The starting design is an 83-residue minibinder that lays its third strand alongside a strand of its target, a PadR family transcriptional regulator from Methanosarcinaceae. All structures and binding effects described here are computed predictions, not experimental measurements.

Target sequence: MLLERKEDENRISKMNNFSYFQQSLDKNKKLGLNNEELETIIKKHLDVIVLSLLKKKPMCGQDIIKEIFAQFDVFINQSSIYPILYSLKDRHVIEIHPLKGDLRTKIYVPTEKGMDLIDEKLNDFAIALNYMLSLIR

Starting binder sequence: MPLTPQEVHDVALEALRLFAEEKFPGSRSLSVSHWRYEGEETEYFVDLVVEDADGKRIAISLWFDESAADLTAEELLEIIRAQ

Folding the sequences together gives this model.
């Protein structure tokens, strides 16, 4: 510890993001469902799901996790989501904007060029999925 | 002495376990995960999933950068409590 750096500590103190949420046990969602198969599919295509969510609205990482849980009853941890978000950021597909009134919350927003790439990827995936559905059905 | 990345994760996990004991007495750990991003600054991500006494799962998440990477579990817990 160097004394001449104490005022810098006050300026660069970065509050950690901490949160918790409790899973809702919805009996109808649990009955007759193969949650293991759904979880595997969701995790395997997590990048497509993240892009779909960010296309609809800007979100922070925890918003994405909560939304996936709300829609699919599948918990995705930070170690699965953030590598995707940072890879997209490093490739300039998305960027970080501070939340109005809270500069510590990172809101992920598609860039203009990123939006074109997102649309292309989602369309290609939808076409491939339709082809696979034709084979299965 | 600087902590190794594994020690940083272990300390953060201990802080989450202490929080879980306080907030959800009688809970038990189901899973842990962690990730580290080495960009311009190193960022640490830790998740703990516990099951409360009623069988409900609680997902607990913490992330921080190098400014908190040398804190003890008790110091992290105090920061968590302040939120």
């Amino acid at each position: 510890m160097l004394l001449e750096r104490k005022e810098d500590e006050n300026r660069i103190s970065k509050m950690n993001n901490f949160s918790y949420f409790q899973q809702s046990l919805d009996k109808n969602k649990k009955l007759g469902l193969n949650n293991e198969e759904l979880e595997t599919i969701i995790k395997k295509h997590l990048d497509v799901i993240v892009l779909s969510l960010l296309k609809k609205k800007p979100m922070c990482g925890q918003d994405i996790i909560k939304e996936i849980f709300a829609q699919f009853d599948v918990f995705i941890n930070q170690s699965s989501i953030y590598p995707i978000l940072y890879s997209l950021k490093d490739r300039h597909v998305i960027e970080i904007h501070p939340l109005k009134g809270d500069l510590r919350t990172k809101i992920y927003v598609p860039t203009e060029k990123g939006m074109d790439l997102i649309d292309e990827k989602l369309n290609d995936f939808a076409i491939a999925l339709n082809y696979m559905l034709s084979l299965i059905r | 002495m600087p902590l190794t990345p594994q020690e940083v994760h272990d300390v953060a996990l201990e802080a989450l376990r202490l929080f879980a004991e306080e907030k959800f007495p009688g809970s038990r750990s189901l899973s842990v995960s962690h990730w580290r991003y080495e960009g311009e600054e190193t960022e640490y991500f830790v998740d703990l999933v516990v099951e409360d006494a009623d069988g409900k799962r609680i997902a607990i998440s913490l992330w921080f950068d190098e400014s908190a990477a040398d804190l003890t579990a008790e110091e992290l817990l105090e920061i968590i409590r302040a939120q």

Binder residues Arg57, Ala59, Ser61 and Trp63 form backbone hydrogen bonds with target Gln23, Phe21, Ser19 and Asn17, respectively. Hydrophobic binder side chains gather around target Phe18 and Tyr20, while the binder's first two strands cover the target helix bearing Gln78, Tyr82 and Tyr86. Each candidate is made from the working design, the best so far, and compared with it.

Binder Phe45, on the second strand, rests against target Gln78, Tyr82 and Tyr86. Would the p.Phe45Ile variant be predicted to bind better or worse than the starting design?

Result: Neither; about the same. Ile45 keeps target Gln78 and Tyr82 and trades Tyr86 for Ser79, suggesting that an aromatic ring is dispensable here. The working design keeps Phe45.

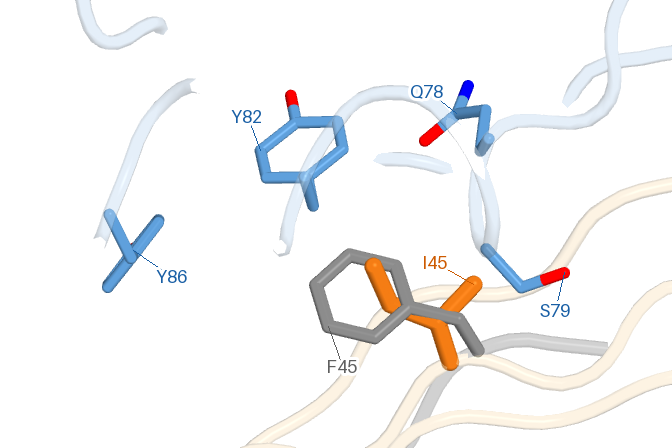
Binder p.Phe45Ile beside target Gln78, Tyr82 and Tyr86, with the old side chain gray, the new one orange and target residues blue. Dashes in these pictures mark polar contacts in a single prediction; only those that persist from model to model count as bonds in the text.

Binder Trp35 covers target Ser79, Tyr82, Pro83 and Tyr86, and binder Ala59 touches target Phe21 and Phe75. Is predicted binding gained or reduced with p.Trp35Asn + p.Ala59Ile?

Result: Greatly reduced, and the pair is dropped. The binder can no longer be placed reliably on the target. Losing a broad ring or crowding the paired strands could be responsible, but the effects cannot be separated.

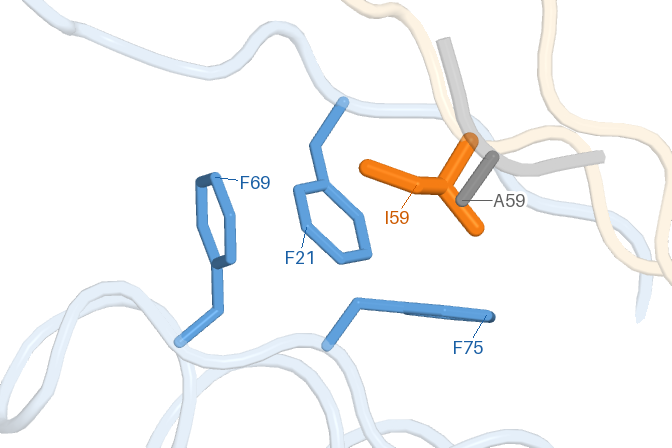
Binder p.Ala59Ile with target Phe21, Phe69 and Phe75.

Binder Lys23 only grazes target Tyr20, while binder Ala59 sits against target Phe21 and Phe75. Is p.Lys23Ala + p.Ala59Leu deleterious to modelled binding?

Result: No, it is neutral, and neither is kept. Ala23 makes no lasting contact. Leu59 preserves the strand pairing and touches target Phe21 and Asn77, so this site appears to have room for a larger side chain.

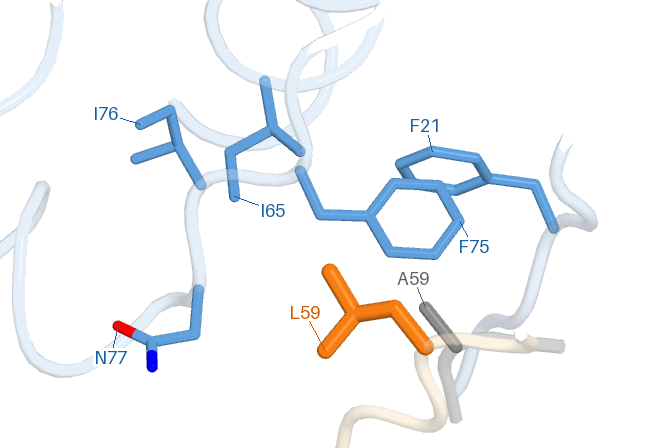
Binder p.Ala59Leu with target Phe21, Phe75 and Asn77.

Binder Arg57 and Trp63 lean on their backbone partners, target Gln23 and Asn17. Does p.Arg57Lys + p.Trp63His improve predicted binding?

Result: No, it is roughly neutral, and the working design stands. Both backbone pairings survive, and His63 adds hydrogen bonds to target Asn16, which may offset the packing that is lost.

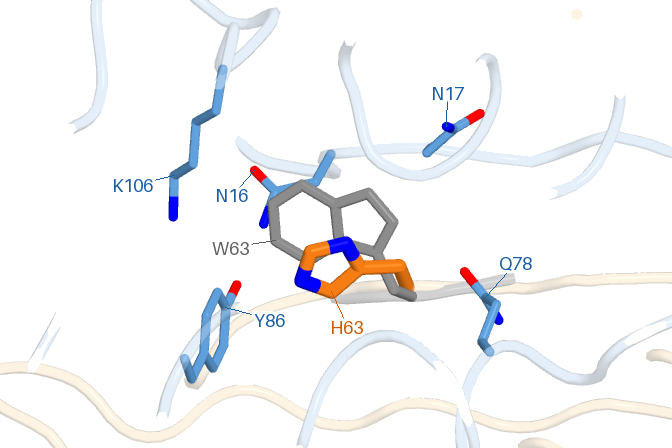
Binder p.Trp63His with target Asn16 and Asn17.

Binder Ile60, on the third strand, lies against target Phe18 and Tyr20. Would the p.Ile60Met variant be expected to bind better or worse than the working design?

Result: Far better, and it becomes the working design. Met60 touches the same two rings, while binder Trp63 now reaches target Asn16 and binder Tyr37 hydrogen-bonds to target Lys89. Flexible, unbranched methionine may fit the rings more comfortably and let neighbouring residues settle.

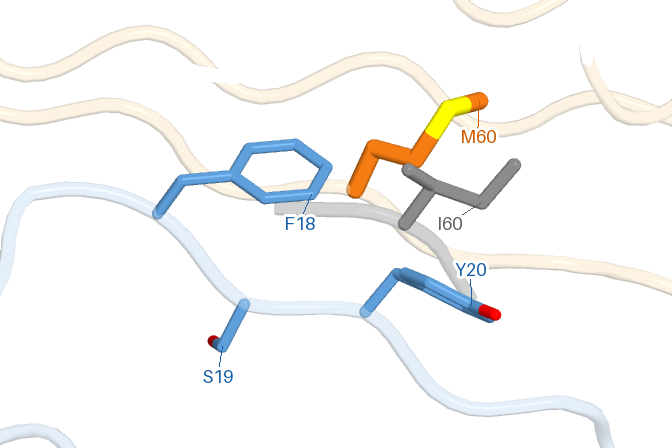
Binder p.Ile60Met with target Phe18, Ser19 and Tyr20.

Binder Ile79, in the second helix, touches target Ile12. Is computed binding gained or reduced with p.Ile79Trp?

Result: Sharply reduced, so Ile79 stays. Trp79 spreads over target Ile12, Ser13, Asn16, Asn17 and Phe18, but binder Trp63 loses hydrogen bonds to target Asn16 and Asn17 and its contact with Phe18. The new ring probably competes for a surface that Trp63 already uses well.

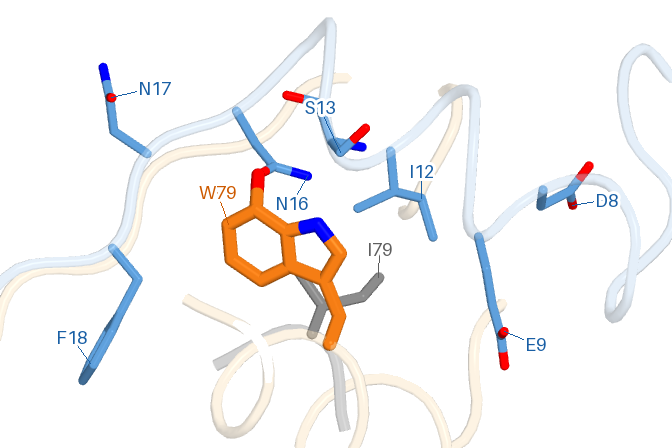
Binder p.Ile79Trp with target Ile12, Asn16, Asn17 and Phe18.

Binder Lys56, early in the third strand, rests on target Leu25. Is p.Lys56Val predicted to be deleterious to binding?

Result: No, it is neutral, and it is not carried forward. Val56 merely brushes target Gln22 and Gln23, which suggests that the contact with Leu25 contributes little.

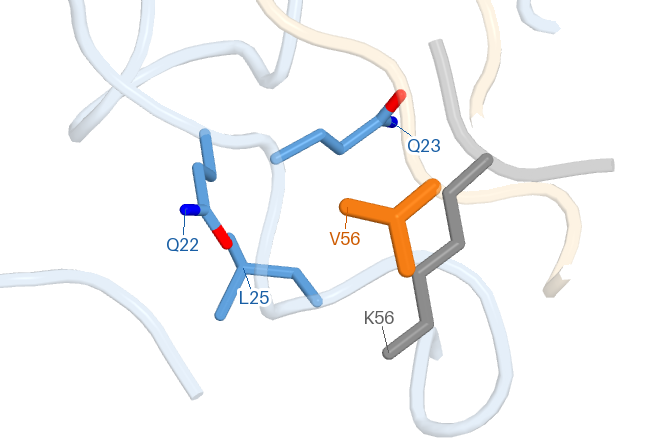
Binder p.Lys56Val with target Gln22, Gln23 and Leu25.

Binder Trp63 now nestles against target Asn16 through Ser19, as well as Gln62 and Gln78. Does p.Trp63Arg improve modelled binding?

Result: No, it makes it much worse, and Trp63 remains. Arg63 keeps the backbone pairing with target Asn17 but otherwise lies against target Tyr82, close to Lys106. Lost ring packing and repulsion between positive charges are both plausible causes.

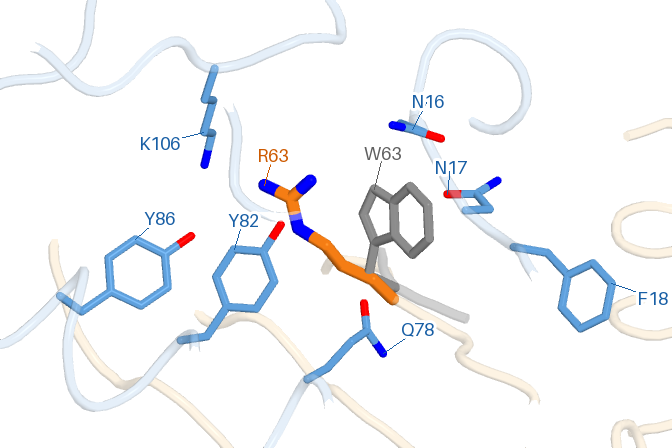
Binder p.Trp63Arg with target Asn17, Tyr82 and Lys106.

Binder Asp65, late in the third strand, has no persistent contact with the target. Would the p.Asp65Thr variant be predicted to bind better or worse?

Result: Worse, so it is set aside. Thr65 also lacks a steady partner, and direct contacts do not explain the decline. The effect may be indirect, since binder Trp63 loses hydrogen bonds to target Asn16 and Asn17 and its packing against Phe18.

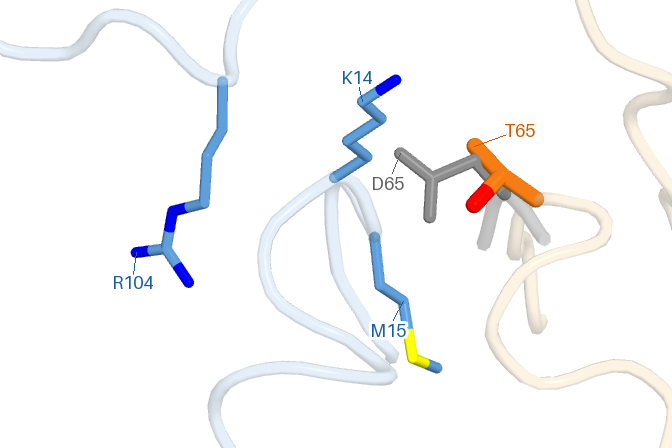
Binder p.Asp65Thr with target Lys14, Met15 and Arg104.

Binder Trp35, on the first strand, spans target Ser79, Tyr82, Pro83 and Tyr86. Is predicted binding gained or reduced with p.Trp35Tyr?

Result: Neither; it is essentially unchanged, and the working design stands. Tyr35 reaches the same residues, so a smaller aromatic ring seems sufficient for this helix face.

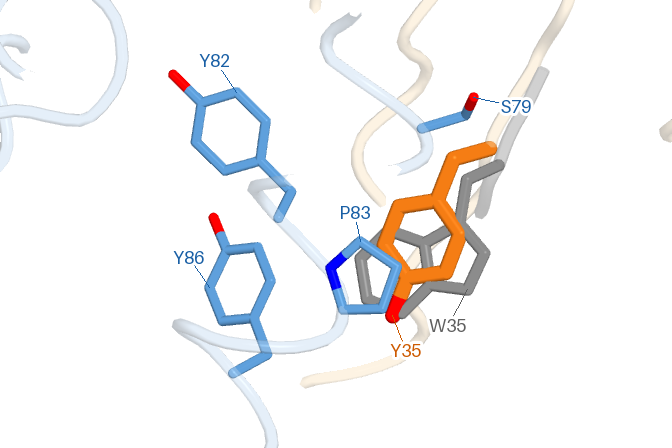
Binder p.Trp35Tyr with target Ser79, Tyr82, Pro83 and Tyr86.

Beside binder Trp35 and its patch of target helix, binder Tyr37 touches target Tyr86 and hydrogen-bonds to Lys89 and Asp90. Is p.Trp35Tyr + p.Tyr37Leu deleterious to computed binding?

Result: No; it is advantageous, and both enter the working design. Tyr35 covers target Ser79, Tyr82 and Pro83, while Leu37 meets target Tyr86 without the old hydrogen bonds. Because p.Trp35Tyr alone is neutral, the gain likely comes from leucine or from the combination. Compact hydrophobic packing may be worth more here than polar bonds that compete with water.

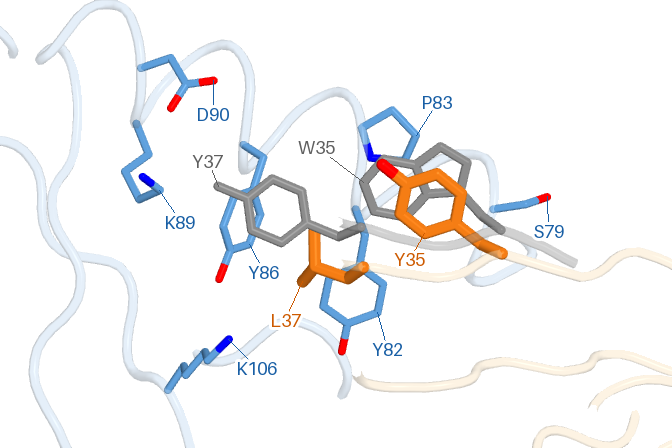
Binder p.Trp35Tyr + p.Tyr37Leu with target Tyr82, Pro83, Tyr86, Lys89 and Asp90.

Binder Leu37 now rests on target Tyr86, and binder Asp47 lies against target Phe75 and Asn77 while hydrogen-bonding to Gln78. Does p.Leu37Asp + p.Asp47Glu improve predicted binding?

Result: No, it makes it far worse, and both are discarded. No dependable arrangement of the complex emerges. A charge against the tyrosine ring could be costly, as could a longer acid overshooting its partner, but neither is tested alone.

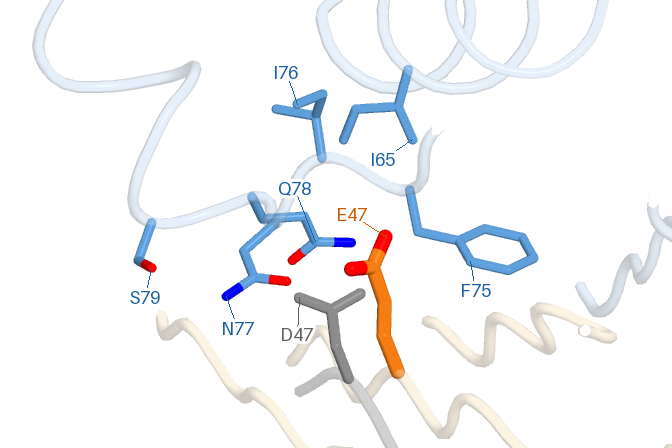
Binder p.Asp47Glu with target Phe75, Asn77 and Gln78.

Binder Lys23 skims target Tyr20, and binder Trp63 currently contacts target Asn17, Phe18, Ser19 and Gln62. Would the p.Lys23Gln + p.Trp63His variant be expected to bind better or worse?

Result: Far worse, so neither is adopted. Gln23 finds no steady partner, and His63 holds only target Asn17. Histidine was tolerated in an earlier pair, perhaps because tryptophan had less contact to lose in the starting design.

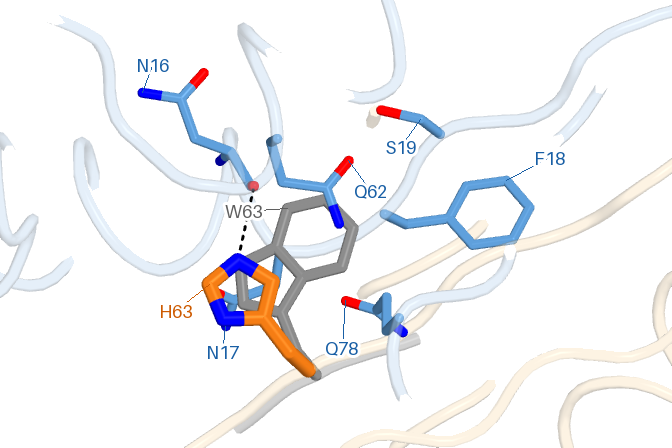
Binder p.Trp63His with target Asn17, Phe18, Ser19 and Gln62.

Binder Trp63 therefore still lies against target Asn17, Phe18, Ser19 and Gln62. Is modelled binding gained or reduced with p.Trp63His alone?

Result: Reduced, and Trp63 stays. His63 retains just the backbone pairing with target Asn17, its ring apparently too small to fill the site. The milder decline suggests that p.Lys23Gln adds to the previous candidate's loss.

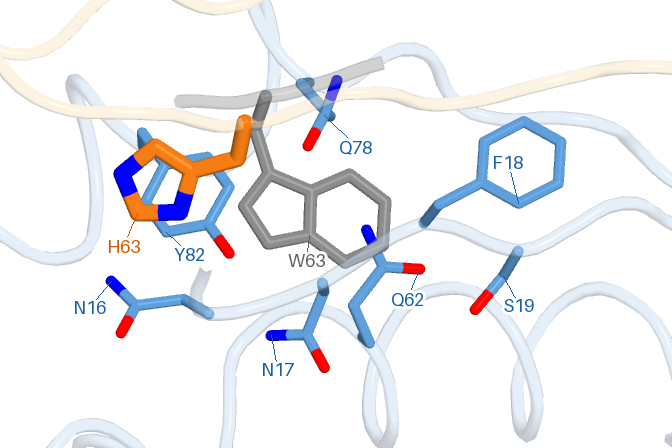
Binder p.Trp63His with target Asn16 through Ser19, Gln62 and Tyr82.

Binder Ile58 sits against target Tyr20 and Gln22, along the strand from binder Trp63 and its contacts around target Phe18. Is p.Ile58Thr + p.Trp63His deleterious to predicted binding?

Result: Yes, strongly, and the pair is rejected. Thr58 keeps the same neighbours, while His63 again keeps only its backbone pairing. The loss exceeds that from histidine alone, so small, polar threonine probably covers target Tyr20 less well than isoleucine does.

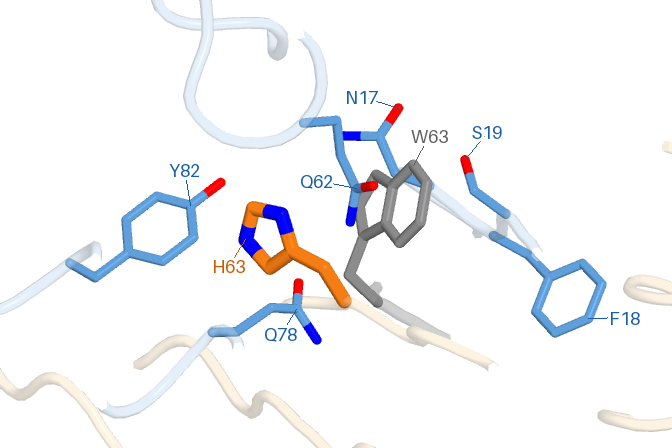
Binder p.Trp63His with target Asn17, Phe18, Gln62 and Gln78.

Binder Gln83, at the C terminus, touches target Phe18. Does p.Gln83Tyr improve computed binding?

Result: No, it makes it worse, and Gln83 is retained. Tyr83 lies along target Met15 through Phe18 and hydrogen-bonds to Met15, Asn16 and Asn17. These added contacts do not account for the decline.

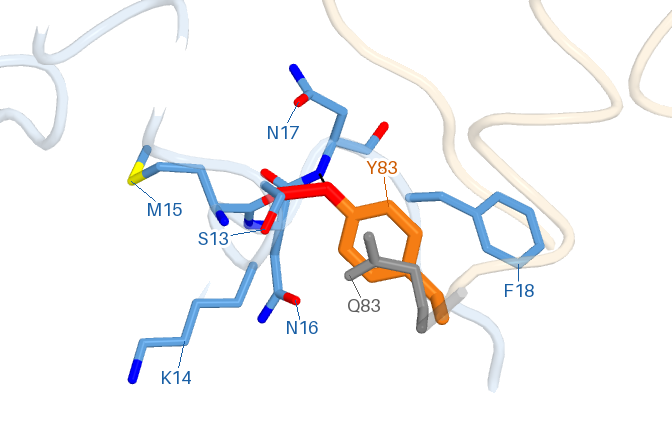
Binder p.Gln83Tyr with target Met15, Asn16, Asn17 and Phe18.

Binder Ser61, midway along the third strand, meets the target only through backbone pairing with Ser19. Would the p.Ser61Tyr variant be predicted to bind better or worse?

Result: Better, and it becomes the working design. Tyr61 keeps that pairing, fits against target Phe21, Ile65 and Gln78, and hydrogen-bonds to the backbone of target Ile76. Its ring likely fills a partly hydrophobic space that serine leaves empty, with the hydroxyl anchoring the far end.

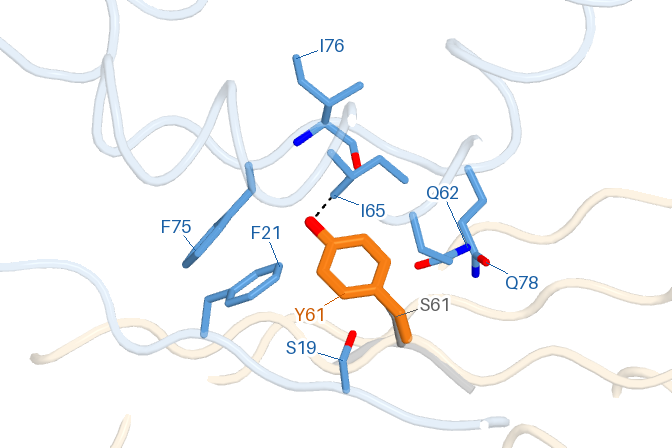
Binder p.Ser61Tyr with target Phe21, Ile65, Ile76 and Gln78.

The best design overall carries p.Trp35Tyr + p.Tyr37Leu + p.Ile60Met + p.Ser61Tyr and is predicted to bind far better than the starting design.

Final binder sequence: MPLTPQEVHDVALEALRLFAEEKFPGSRSLSVSHYRLEGEETEYFVDLVVEDADGKRIAMYLWFDESAADLTAEELLEIIRAQ

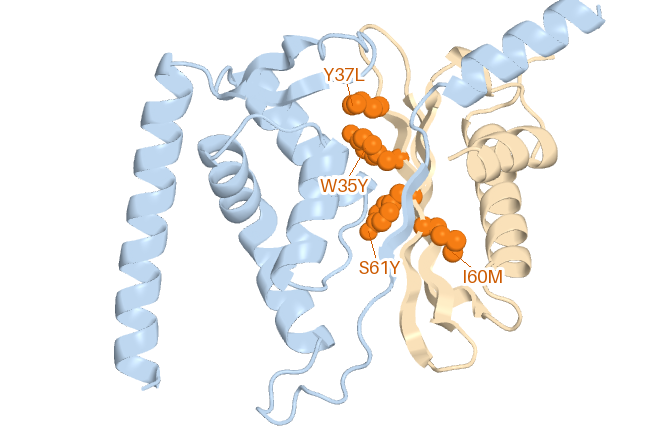
The whole final complex, with the target pale blue, the binder pale orange and side chains that differ from the start as orange spheres.

Against this target, the predictions favor a binder strand that pairs with the target backbone from Asn17 to Gln23 and carries substantial side chains on both faces. On one face, hydrophobic binder Ile58 and flexible Met60 cover the patch formed by target Phe18 and Tyr20, helped by binder Leu16, Phe19, Phe24 and Ile80. On the other, binder Tyr61 reaches toward target Ile65 and Ile76, and binder Trp63 supplies a large ring near target Asn17 and Gln62. Along the target helix, they favor an aromatic residue at binder position 35 with leucine at 37, while binder Asp47 keeps its hydrogen bonds to target Gln78. Binder positions 45 and 56 appear more forgiving.

The predictions argue against histidine or arginine in place of a well-packed binder Trp63, bulky aromatics at binder positions 79 and 83, and threonine at 58. They also favor keeping binder Asp65, which forms a salt bridge with target Arg104 in the final model. Small polar or acidic residues at binder positions 35 and 37 deserve caution, as do binder Gln23, Glu47 and Ile59, although each appears only alongside another substitution.